The binder covers a patch of bacterial thioredoxin around its active-site cysteines, where an exposed tryptophan, the start of a helix and several neighbouring loops meet. The binder is an antibody Fv, made of heavy and light variable domains.

Target sequence: MSDKIANLTNDTFKSTISSATPTLVDFWAPWCGPCKAIAPILEELATELDGKVKITKVNVDDNDAISAEYGIRAIPTMLLFKGGQLVEQFVGMQPKASLKEKLLAKI

Starting design: VH: EVQLVQSGGDLVQPGGSLRLSCAVSGFTISKASMTWVRQAPGRGLEWVSLIYRGGFIYYADSVKGRFTISRDNSKNTLYLQMNSLRVEDTAVYYCARLDGDESLSTILDYWGQGTLVTVSS VL: DIQMTQSPSALSASVGDRVTITCQASQDVYLGVNWYQQKPGKAPKLLIYDSDKLQTGVPSRFSGGGSGTDFTFTISSLQPEDIATYYCHQDDFDPMTFGQGTKVELK

Backbone model:
């Protein structure tokens, strides 16, 4: 588990996504195979995009209010925020190169 | 003891409908993730649909818009409603329980006995 | 979709023989693959999970291994009750997929 990827909860979500640094939020669960398969990709991107995009995660088992607020109906789903505003959504598994390219295009 | 008991298989004409049932015991279906996997005669296994314990539902592209997975928590039963059936839907349909808590990958640790659906004019 | 290609599609072997089946994924599988046994007229049964872990109650003559795109399944000493079709399975990427199967028969 990487120290670079913060686990957000109901208490920390709003303040985190309000940051000036663009913030990617990965909605996942421990029982979701594809969610766990993307985790190493996100850890690599957290290192490569340090200072450009903050990469975080929300466990939907523990934080159903957040997933309900944003209408999360599939996991993994990633939401990109800039200054508290949702600017992009990525649904399903994303190859690393594709995800990196898309994130860089939106910051 | 975990058991998955299936019913509802039949011979239907193309365009018809059928509901498959999978009654479970030994665990509470509302706290479990469940899937349907089918096997056409003489063919391999093909995933059809799943419902995770968090209520997330997924379908194979070949069945989207025609099939609906659901569960009835009071009856501890999983369902697959199949509409607009096609000849290529002919298969033995299995229900299975998903687990990912004790494994890295998703596994199908308990399976029902299978039920045959034949779509033929 | 990730394609899982098993080799061979069928084999004949004698009681006591060592049997090896391979499974090749069309792209890297990070969490590993699972192996199921299906006897004629029966539902599949999980034997090996996460590439090399033996499911409870499965005889030790069954084993698995591999990583990346190349995975193996081995029966160290074939028994008459091992006559079945064997399937590999991944769920790193939606949709989950199975290999086409390998039919094992007595010579």
């Amino acid at each position: 588990m990487s120290d670079k990827i913060a686990n957000l909860t109901n208490d920390t979500f709003k303040s985190t996504i309000s940051s000036a640094t663009p913030t990617l939020v990965d909605f996942w669960a421990p029982w979701c195979g594809p969610c766990k398969a993307i985790a190493p990709i996100l850890e690599e991107l957290a290192t490569e995009l340090d200072g450009k995009v903050k990469i975080t995660k929300v466990n939907v088992d523990d934080n159903d209010a957040i997933s309900a607020e944003y209408g999360i109906r599939a996991i993994p789903t990633m939401l990109l925020f800039k200054g508290g505003q949702l600017v992009e959504q990525f649904v399903g598994m994303q190859p690393k190169a594709s995800l990196k390219e898309k994130l860089l295009a939106k910051i | 003891e975990v058991q998955l008991v299936q019913s509802g298989g039949d011979l239907v004409q193309p365009g018809g409908s059928l509901r498959l049932s999978c009654a479970v015991s030994g665990f509470t279906i509302s706290k479990a993730s469940m899937t349907w996997v089918r096997q056409a005669p003489g063919r391999g296994l093909e995933w059809v649909s799943l419902i995770y314990r968090g209520g997330f539902i997924y379908y194979a592209d070949s069945v989207k818009g025609r099939f609906t997975i659901s569960r009835d928590n009071s009856k501890n039963t999983l369902y697959l409603q199949m509409n607009s059936l096609r000849v290529e839907d002919t298969a033995v349909y299995y229900c299975a329980r998903l687990d990912g808590d004790e494994s890295l990958s998703t596994i199908l640790d308990y399976w029902g006995q299978g039920t045959l659906v034949t779509v033929s004019s | 979709d990730i394609q899982m290609t098993q080799s061979p599609s069928a084999l004949s072997a004698s009681v006591g023989d060592r049997v090896t089946i391979t499974c090749q994924a069309s792209q890297d599988v990070y969490l590993g693959v699972n192996w199921y046994q299906q006897k004629p007229g029966k539902a599949p049964k999980l034997l090996i999970y996460d590439s090399d872990k033996l499911q409870t109650g499965v005889p030790s003559r069954f084993s698995g291994g591999g990583s990346g795109t190349d995975f193996t399944f081995t029966i160290s000493s074939l028994q008459p009750e091992d006559i079945a079709t064997y399937y590999c399975h991944q769920d790193d990427f939606d949709p989950m997929t199975f290999g086409q199967g390998t039919k094992v028969e007595l010579k």

Binder residues carry the prefix H: or L:, and target residues carry none. Numbering runs sequentially along each chain and follows no antibody scheme. All structures and binding changes here are computed predictions, not measurements. Each candidate is built on, and compared with, the best design so far, called the template.

The first candidate changes H:tyrosine 58 to tryptophan and H:serine 103 to tryptophan. The tyrosine rests on Ala74 and hydrogen-bonds to the backbone of Ile75, while the serine's backbone bonds to Lys36. The predicted effect is negative. No reliable binding arrangement emerges, so crowding by the larger rings is only a guess.

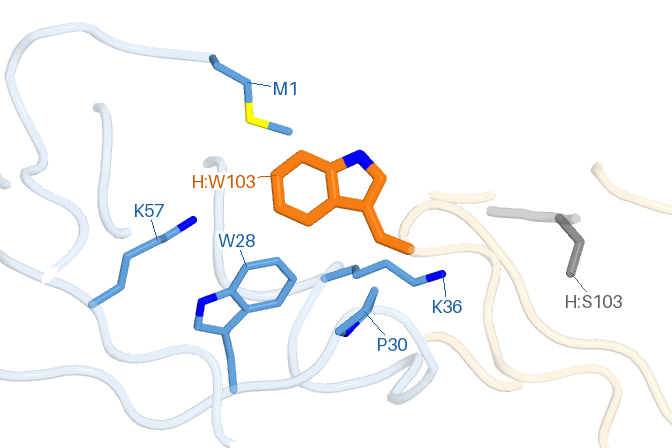
H:serine 103 to tryptophan, overlaid on the template's pose near Pro30 and Lys36, with the old side chain gray, the new one orange and target residues blue. Each close-up shows one of several predicted models, with close polar atoms joined by dashes; the text follows the consensus of the predictions, so the two can differ.

The second candidate changes H:tyrosine 52 to lysine and H:tyrosine 58 to phenylalanine, altering rings that lie against Trp31 and Ala74. It is expected to be a weaker binder, and its placement is uncertain. Lysine gives up an aromatic face and phenylalanine a hydroxyl; either loss could matter.

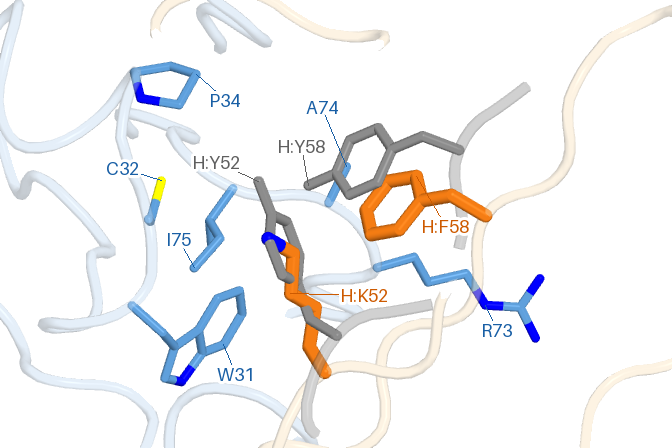
H:tyrosine 58 to phenylalanine and H:tyrosine 52 to lysine, beside Trp31, Ala74 and Ile75.

Next come H:threonine 106 to glutamate and L:aspartate 92 to threonine. H:Thr106 hydrogen-bonds to the backbone of Gly33, and L:Asp92 sits against Ala37. Predicted binding weakens. The new contacts cannot be assigned, though a long, charged glutamate may fit poorly so near the target's backbone.

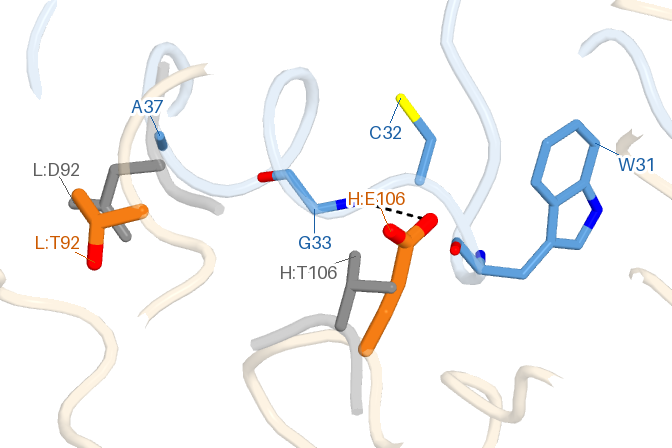
H:threonine 106 to glutamate and L:aspartate 92 to threonine, near Gly33 and Ala37.

The fourth candidate takes L:tyrosine 30 to methionine and L:aspartate 92 to isoleucine. Both old residues meet Ala37, the tyrosine only lightly. Here the predicted effect is negative, with no dependable structure to explain it.

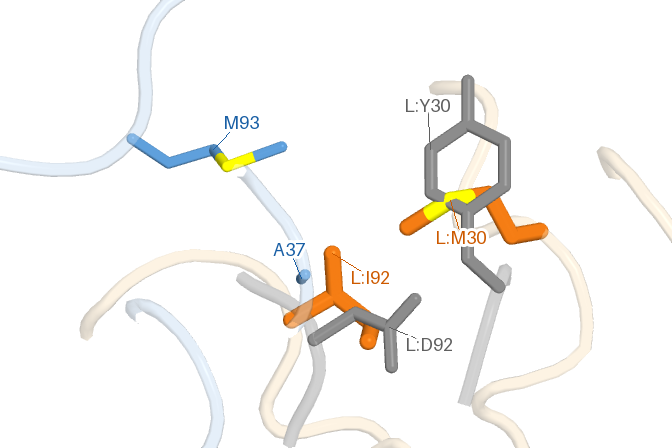
L:aspartate 92 to isoleucine and L:tyrosine 30 to methionine, with Ala37 and Met93.

In the fifth, H:glycine 100 to glutamate accompanies L:phenylalanine 93 to serine. The glycine's backbone bonds to Lys36, and the phenylalanine covers the target's Met93. A weaker binder is expected. Its position is unresolved, but serine plausibly offers methionine too little nonpolar surface.

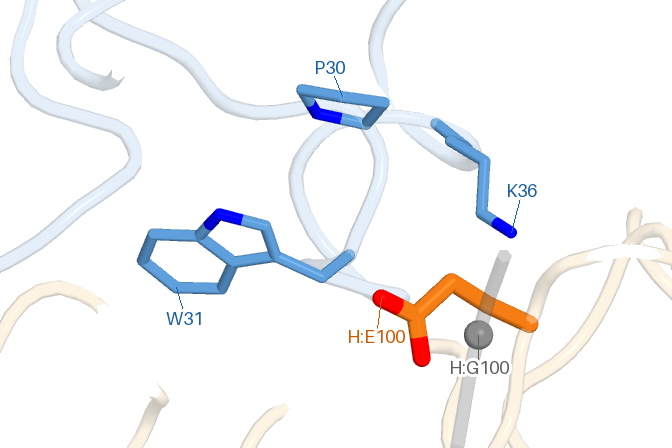
H:glycine 100 to glutamate, near Pro30, Trp31 and Lys36.

The sixth candidate changes H:glycine 100 to serine and H:aspartate 101 to serine. Next to the glycine's bond with Lys36, the aspartate just grazes Pro30 and Trp31. The predicted effect is positive, and both substitutions enter the template. H:Ser100 keeps the backbone bond, H:Ser101 makes no lasting contact, and L:Leu31 loses its contact with Gly33. These changes do not explain the gain, and neither serine can be credited alone.

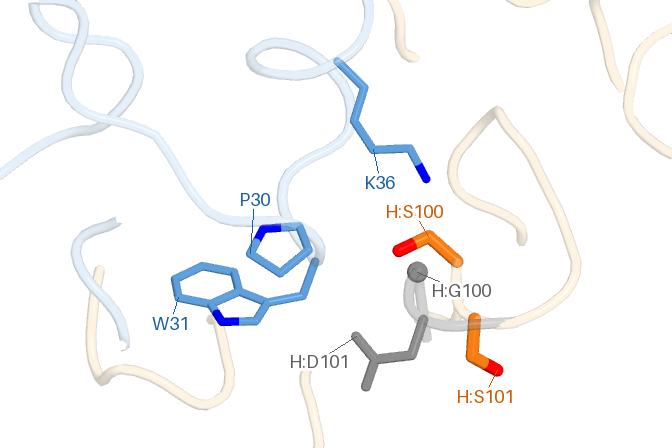
H:glycine 100 to serine and H:aspartate 101 to serine, with Pro30, Trp31 and Lys36.

The seventh combines H:serine 103 to arginine with L:tyrosine 30 to lysine. The serine's backbone holds Lys36, and in this template the tyrosine lies across Pro40, Ile41 and Met93. This candidate is expected to be a much weaker binder. It cannot be placed reliably; added positive charge near Lys36 is one possible cause.

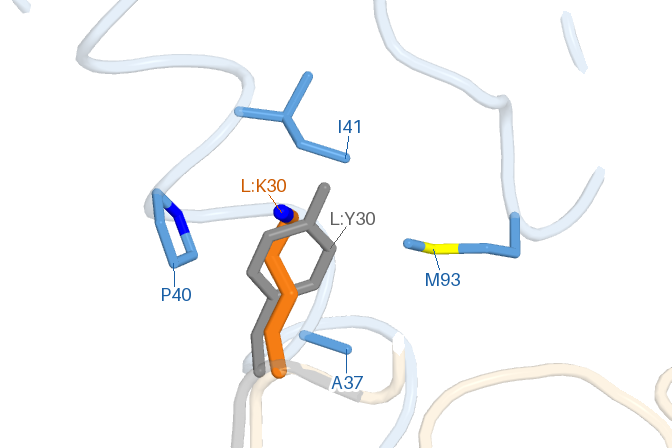
L:tyrosine 30 to lysine, beside Pro40, Ile41 and Met93.

The eighth changes H:phenylalanine 56 to tryptophan, L:tyrosine 30 to arginine, L:aspartate 92 to leucine and L:phenylalanine 93 to methionine. H:Phe56 nestles among Trp31, Val60, Arg73, Ala74 and Ile75, while the light-chain residues together cover Ala37, Pro40, Ile41 and Met93. The predicted effect is strongly negative, leaving the arrangement in doubt. Tryptophan may overfill its site, but any of the four could contribute.

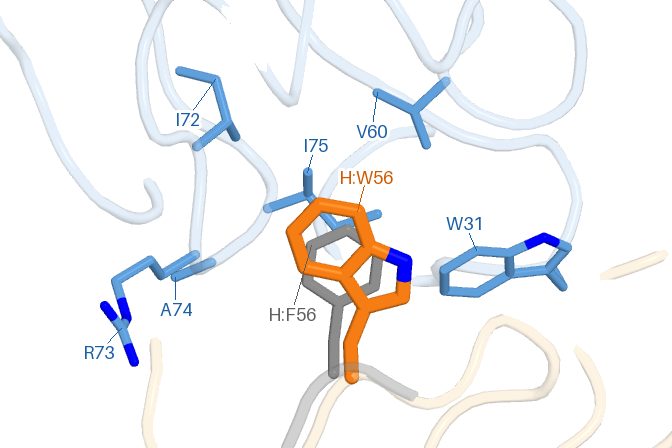
H:phenylalanine 56 to tryptophan, among Trp31, Val60 and Ile72 through Ile75.

The ninth pairs H:tyrosine 52 to phenylalanine with L:aspartate 92 to glycine. The tyrosine now touches Trp31 and Cys32, and the aspartate still meets Ala37. Much weaker binding is predicted, without a trustworthy model of the complex. The missing hydroxyl could be responsible, or glycine could make the light-chain loop too flexible.

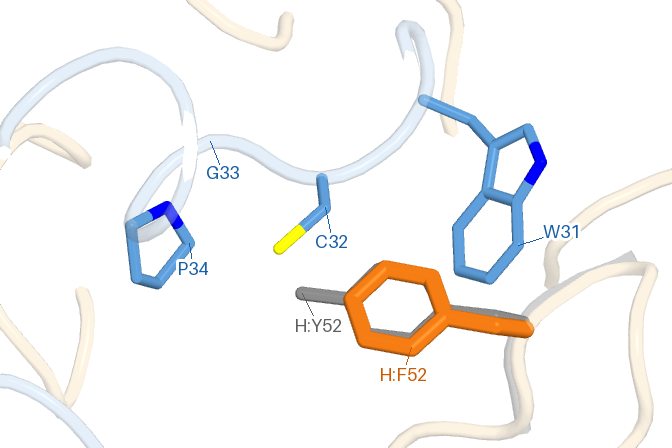
H:tyrosine 52 to phenylalanine, beside Trp31 through Pro34.

The tenth changes H:arginine 53 to valine, H:phenylalanine 56 to isoleucine, L:phenylalanine 93 to tryptophan and L:aspartate 94 to leucine. Both heavy-chain residues lean on Trp31, and the light-chain pair meet Met93 and Pro34 respectively. The predicted effect is large and negative. Although the new contacts are unknown, short branched side chains probably cover Trp31 less well.

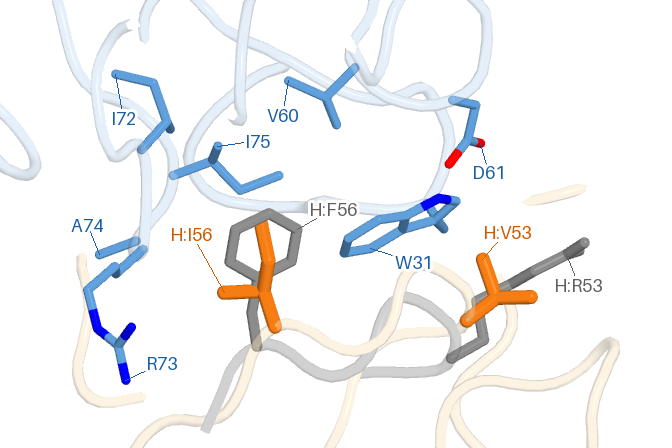
H:phenylalanine 56 to isoleucine and H:arginine 53 to valine, near Trp31, Val60 and Asp61.

The eleventh takes H:leucine 104 to arginine and L:aspartate 92 to alanine. The leucine bonds to Lys36 through its backbone, and the aspartate adjoins Ala37. This one is expected to be a stronger binder and becomes the template. H:Arg104 only brushes Lys36 and Pro40, as L:Ala92 does Pro34, Ala37 and Met93. Elsewhere, H:Ser100 gains a hydrogen bond to Lys36 and L:Phe93 reaches Pro95, so the benefit may come indirectly, from how the loops settle.

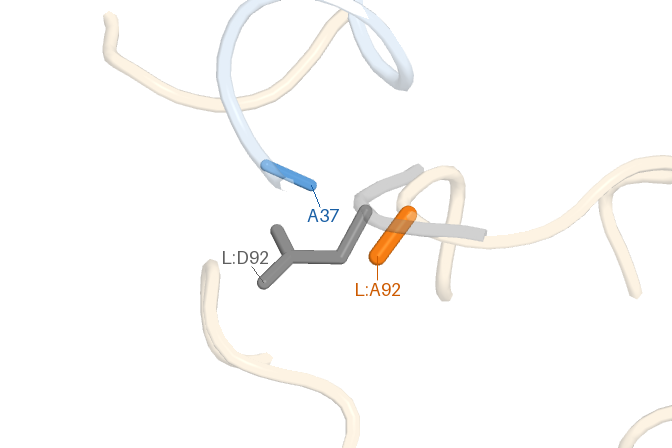
L:aspartate 92 to alanine, next to Ala37.

The twelfth changes H:serine 33 to asparagine, H:serine 100 to glycine, H:isoleucine 107 to tyrosine and L:tyrosine 30 to isoleucine. Beforehand, H:Ser33 grazes Trp31, H:Ser100 bonds to Lys36, H:Ile107 has no consistent target partner, and L:Tyr30 rests on Ile41 and Met93. The predicted effect is strongly positive, and all four substitutions are carried forward.

H:Asn33 now presses against Trp31, H:Tyr52 reaches Ile75, and H:Arg53 regains the salt bridge to Asp61 seen in the starting design. H:Gly100 keeps only the backbone bond, H:Tyr107 finds no stable contact, and L:Ile30 merely skims Ala37. The bond from H:Thr106 to Gly33 and the contact of L:Phe93 with Pro95 disappear. A closer fit around Trp31 seems to outweigh these losses, though no single substitution is isolated.

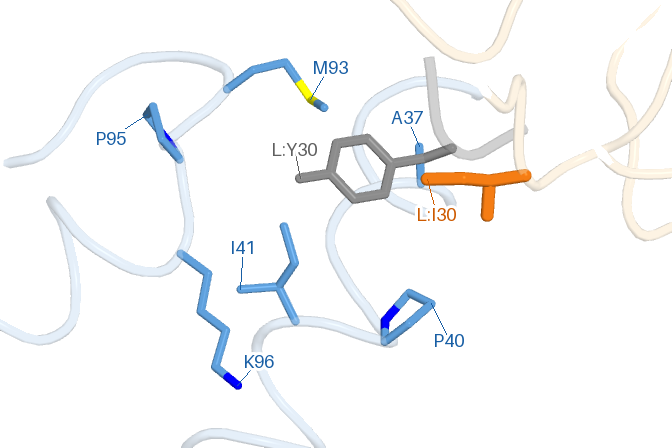
L:tyrosine 30 to isoleucine, with Ala37, Ile41 and Met93.

The thirteenth restores two starting residues, H:asparagine 33 to serine and H:serine 101 to aspartate. The asparagine lies against Trp31, while H:Ser101 now lightly touches Pro30 and Trp31. Binding is expected to weaken. H:Asp101 makes the same faint contacts, but H:Ser33 scarcely reaches Trp31, and the packing of H:Tyr52 against Ile75 and H:Arg53 against Asp61 is lost. This suggests that asparagine supports the surrounding cluster, although the restored negative charge may also count.

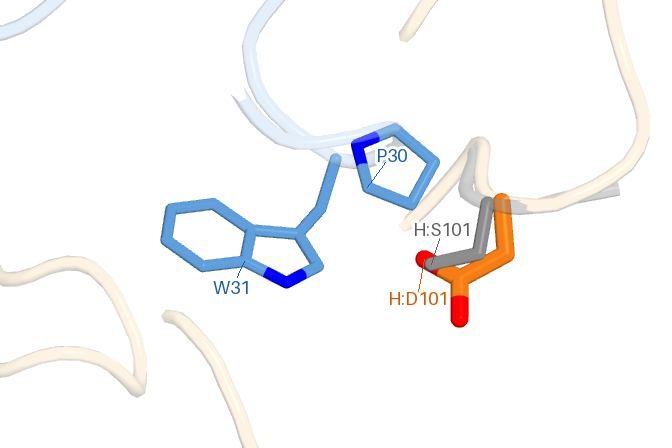
H:serine 101 to aspartate, beside Pro30 and Trp31.

The fourteenth changes H:arginine 104 to tyrosine, L:isoleucine 30 to phenylalanine, L:leucine 31 to tyrosine and L:aspartate 91 to glutamine. All face the helix: the arginine's backbone bonds to Lys36, the leucine covers Gly33, Lys36 and Ala37, and the others make glancing contacts. A much weaker binder is predicted, with no settled orientation. Perhaps the helix leaves too little room for three new rings.

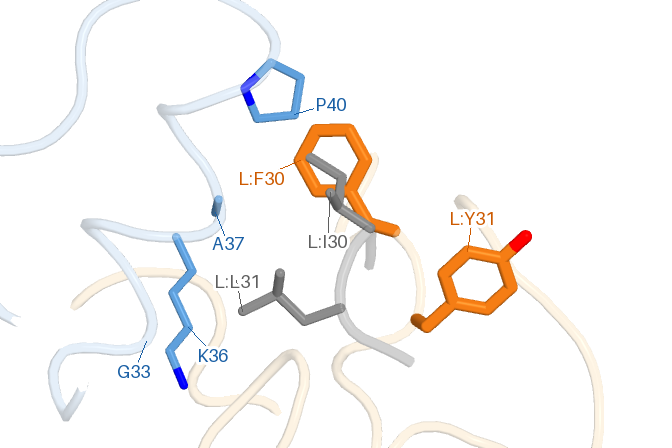
L:isoleucine 30 to phenylalanine and L:leucine 31 to tyrosine, facing Gly33, Lys36 and Ala37.

The fifteenth takes H:phenylalanine 56 to proline and L:aspartate 91 to tyrosine. The phenylalanine spans Trp31, Val60 and Ile72 through Ile75, whereas the aspartate just reaches Gly33 and Pro34. The predicted effect is strongly negative. L:Tyr91 remains peripheral, and H:Pro56 holds none of the ring's contacts. Lys36 trades its bond with H:Arg104 for bonds with H:Ser105 and H:Thr106, while H:Thr106 loses its packing with Trp31 and L:Leu31 with Gly33. The vacated phenylalanine site is the likeliest cause.

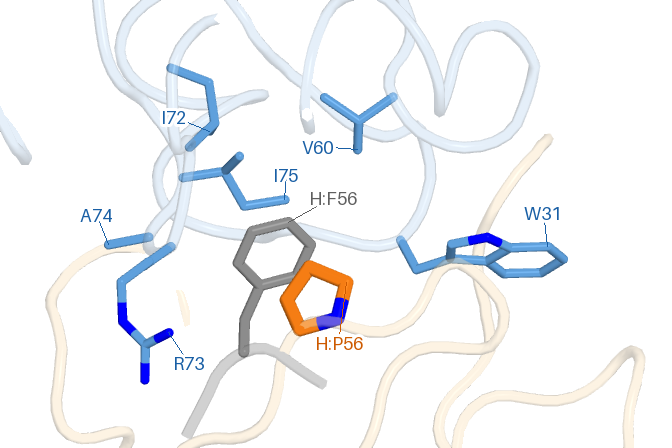
H:phenylalanine 56 to proline, among Trp31, Val60 and Ile72 through Ile75.

The sixteenth changes H:arginine 53 to alanine and L:isoleucine 30 to valine. The arginine lies along Trp31 and forms the salt bridge with Asp61; the isoleucine skims Ala37. It is expected to be a far weaker binder. Valine keeps that light touch, but alanine makes no lasting contact, and the links from H:Tyr52 to Ile75 and H:Arg104 to Lys36 vanish. Losing arginine's packing and charge pairing probably explains most of the drop.

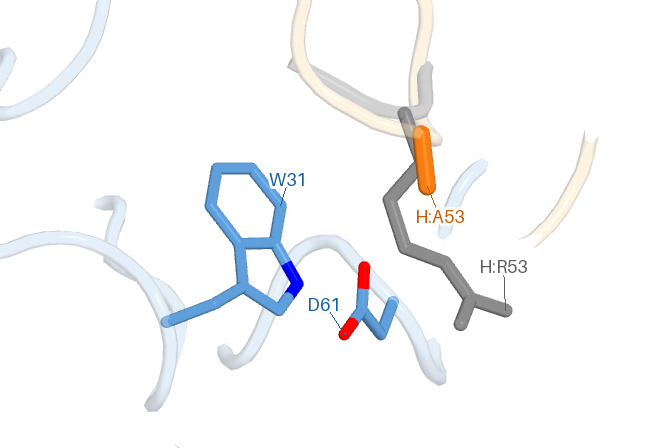
H:arginine 53 to alanine, beside Trp31 and Asp61.

The best design overall is the twelfth candidate, which has a confidently modelled interface and is expected to be a much stronger binder than the starting design. It carries H:Asn33, H:Ser101, H:Arg104, H:Tyr107, L:Ile30 and L:Ala92, with H:Gly100 back in place.

Final design: VH: EVQLVQSGGDLVQPGGSLRLSCAVSGFTISKANMTWVRQAPGRGLEWVSLIYRGGFIYYADSVKGRFTISRDNSKNTLYLQMNSLRVEDTAVYYCARLDGSESRSTYLDYWGQGTLVTVSS VL: DIQMTQSPSALSASVGDRVTITCQASQDVILGVNWYQQKPGKAPKLLIYDSDKLQTGVPSRFSGGGSGTDFTFTISSLQPEDIATYYCHQDAFDPMTFGQGTKVELK

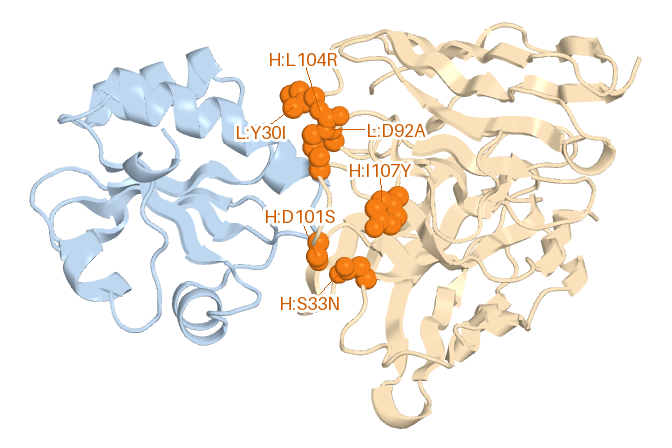
The whole final complex, with the target pale blue, the binder pale orange and side chains that differ from the start as orange spheres.

Above all, the predictions favor a binder that surrounds Trp31. That means phenylalanine at H:56 to bridge to Val60 and the loop from Ile72 to Ile75, arginine at H:53 to pair with Asp61, and H:Tyr52, H:Asn33 and H:Thr106 alongside. H:Tyr58 adds a hydrogen bond to the backbone of Ile75.

Along the helix, they favor backbone bonds from H:Gly100, H:Ser103 and H:Arg104 to Lys36, so loop shape may matter more there than side-chain contacts. The light chain supplies a medium-sized nonpolar L:Leu31 against the helix, an aromatic L:Phe93 on Met93 and L:Asp94 beside Pro34.

Because substitutions always come in groups, the warnings are tentative. The predictions disfavor candidates that shorten H:Arg53, replace the rings at H:52, H:56, H:58 or L:93, or put bulky side chains at H:103 or L:31.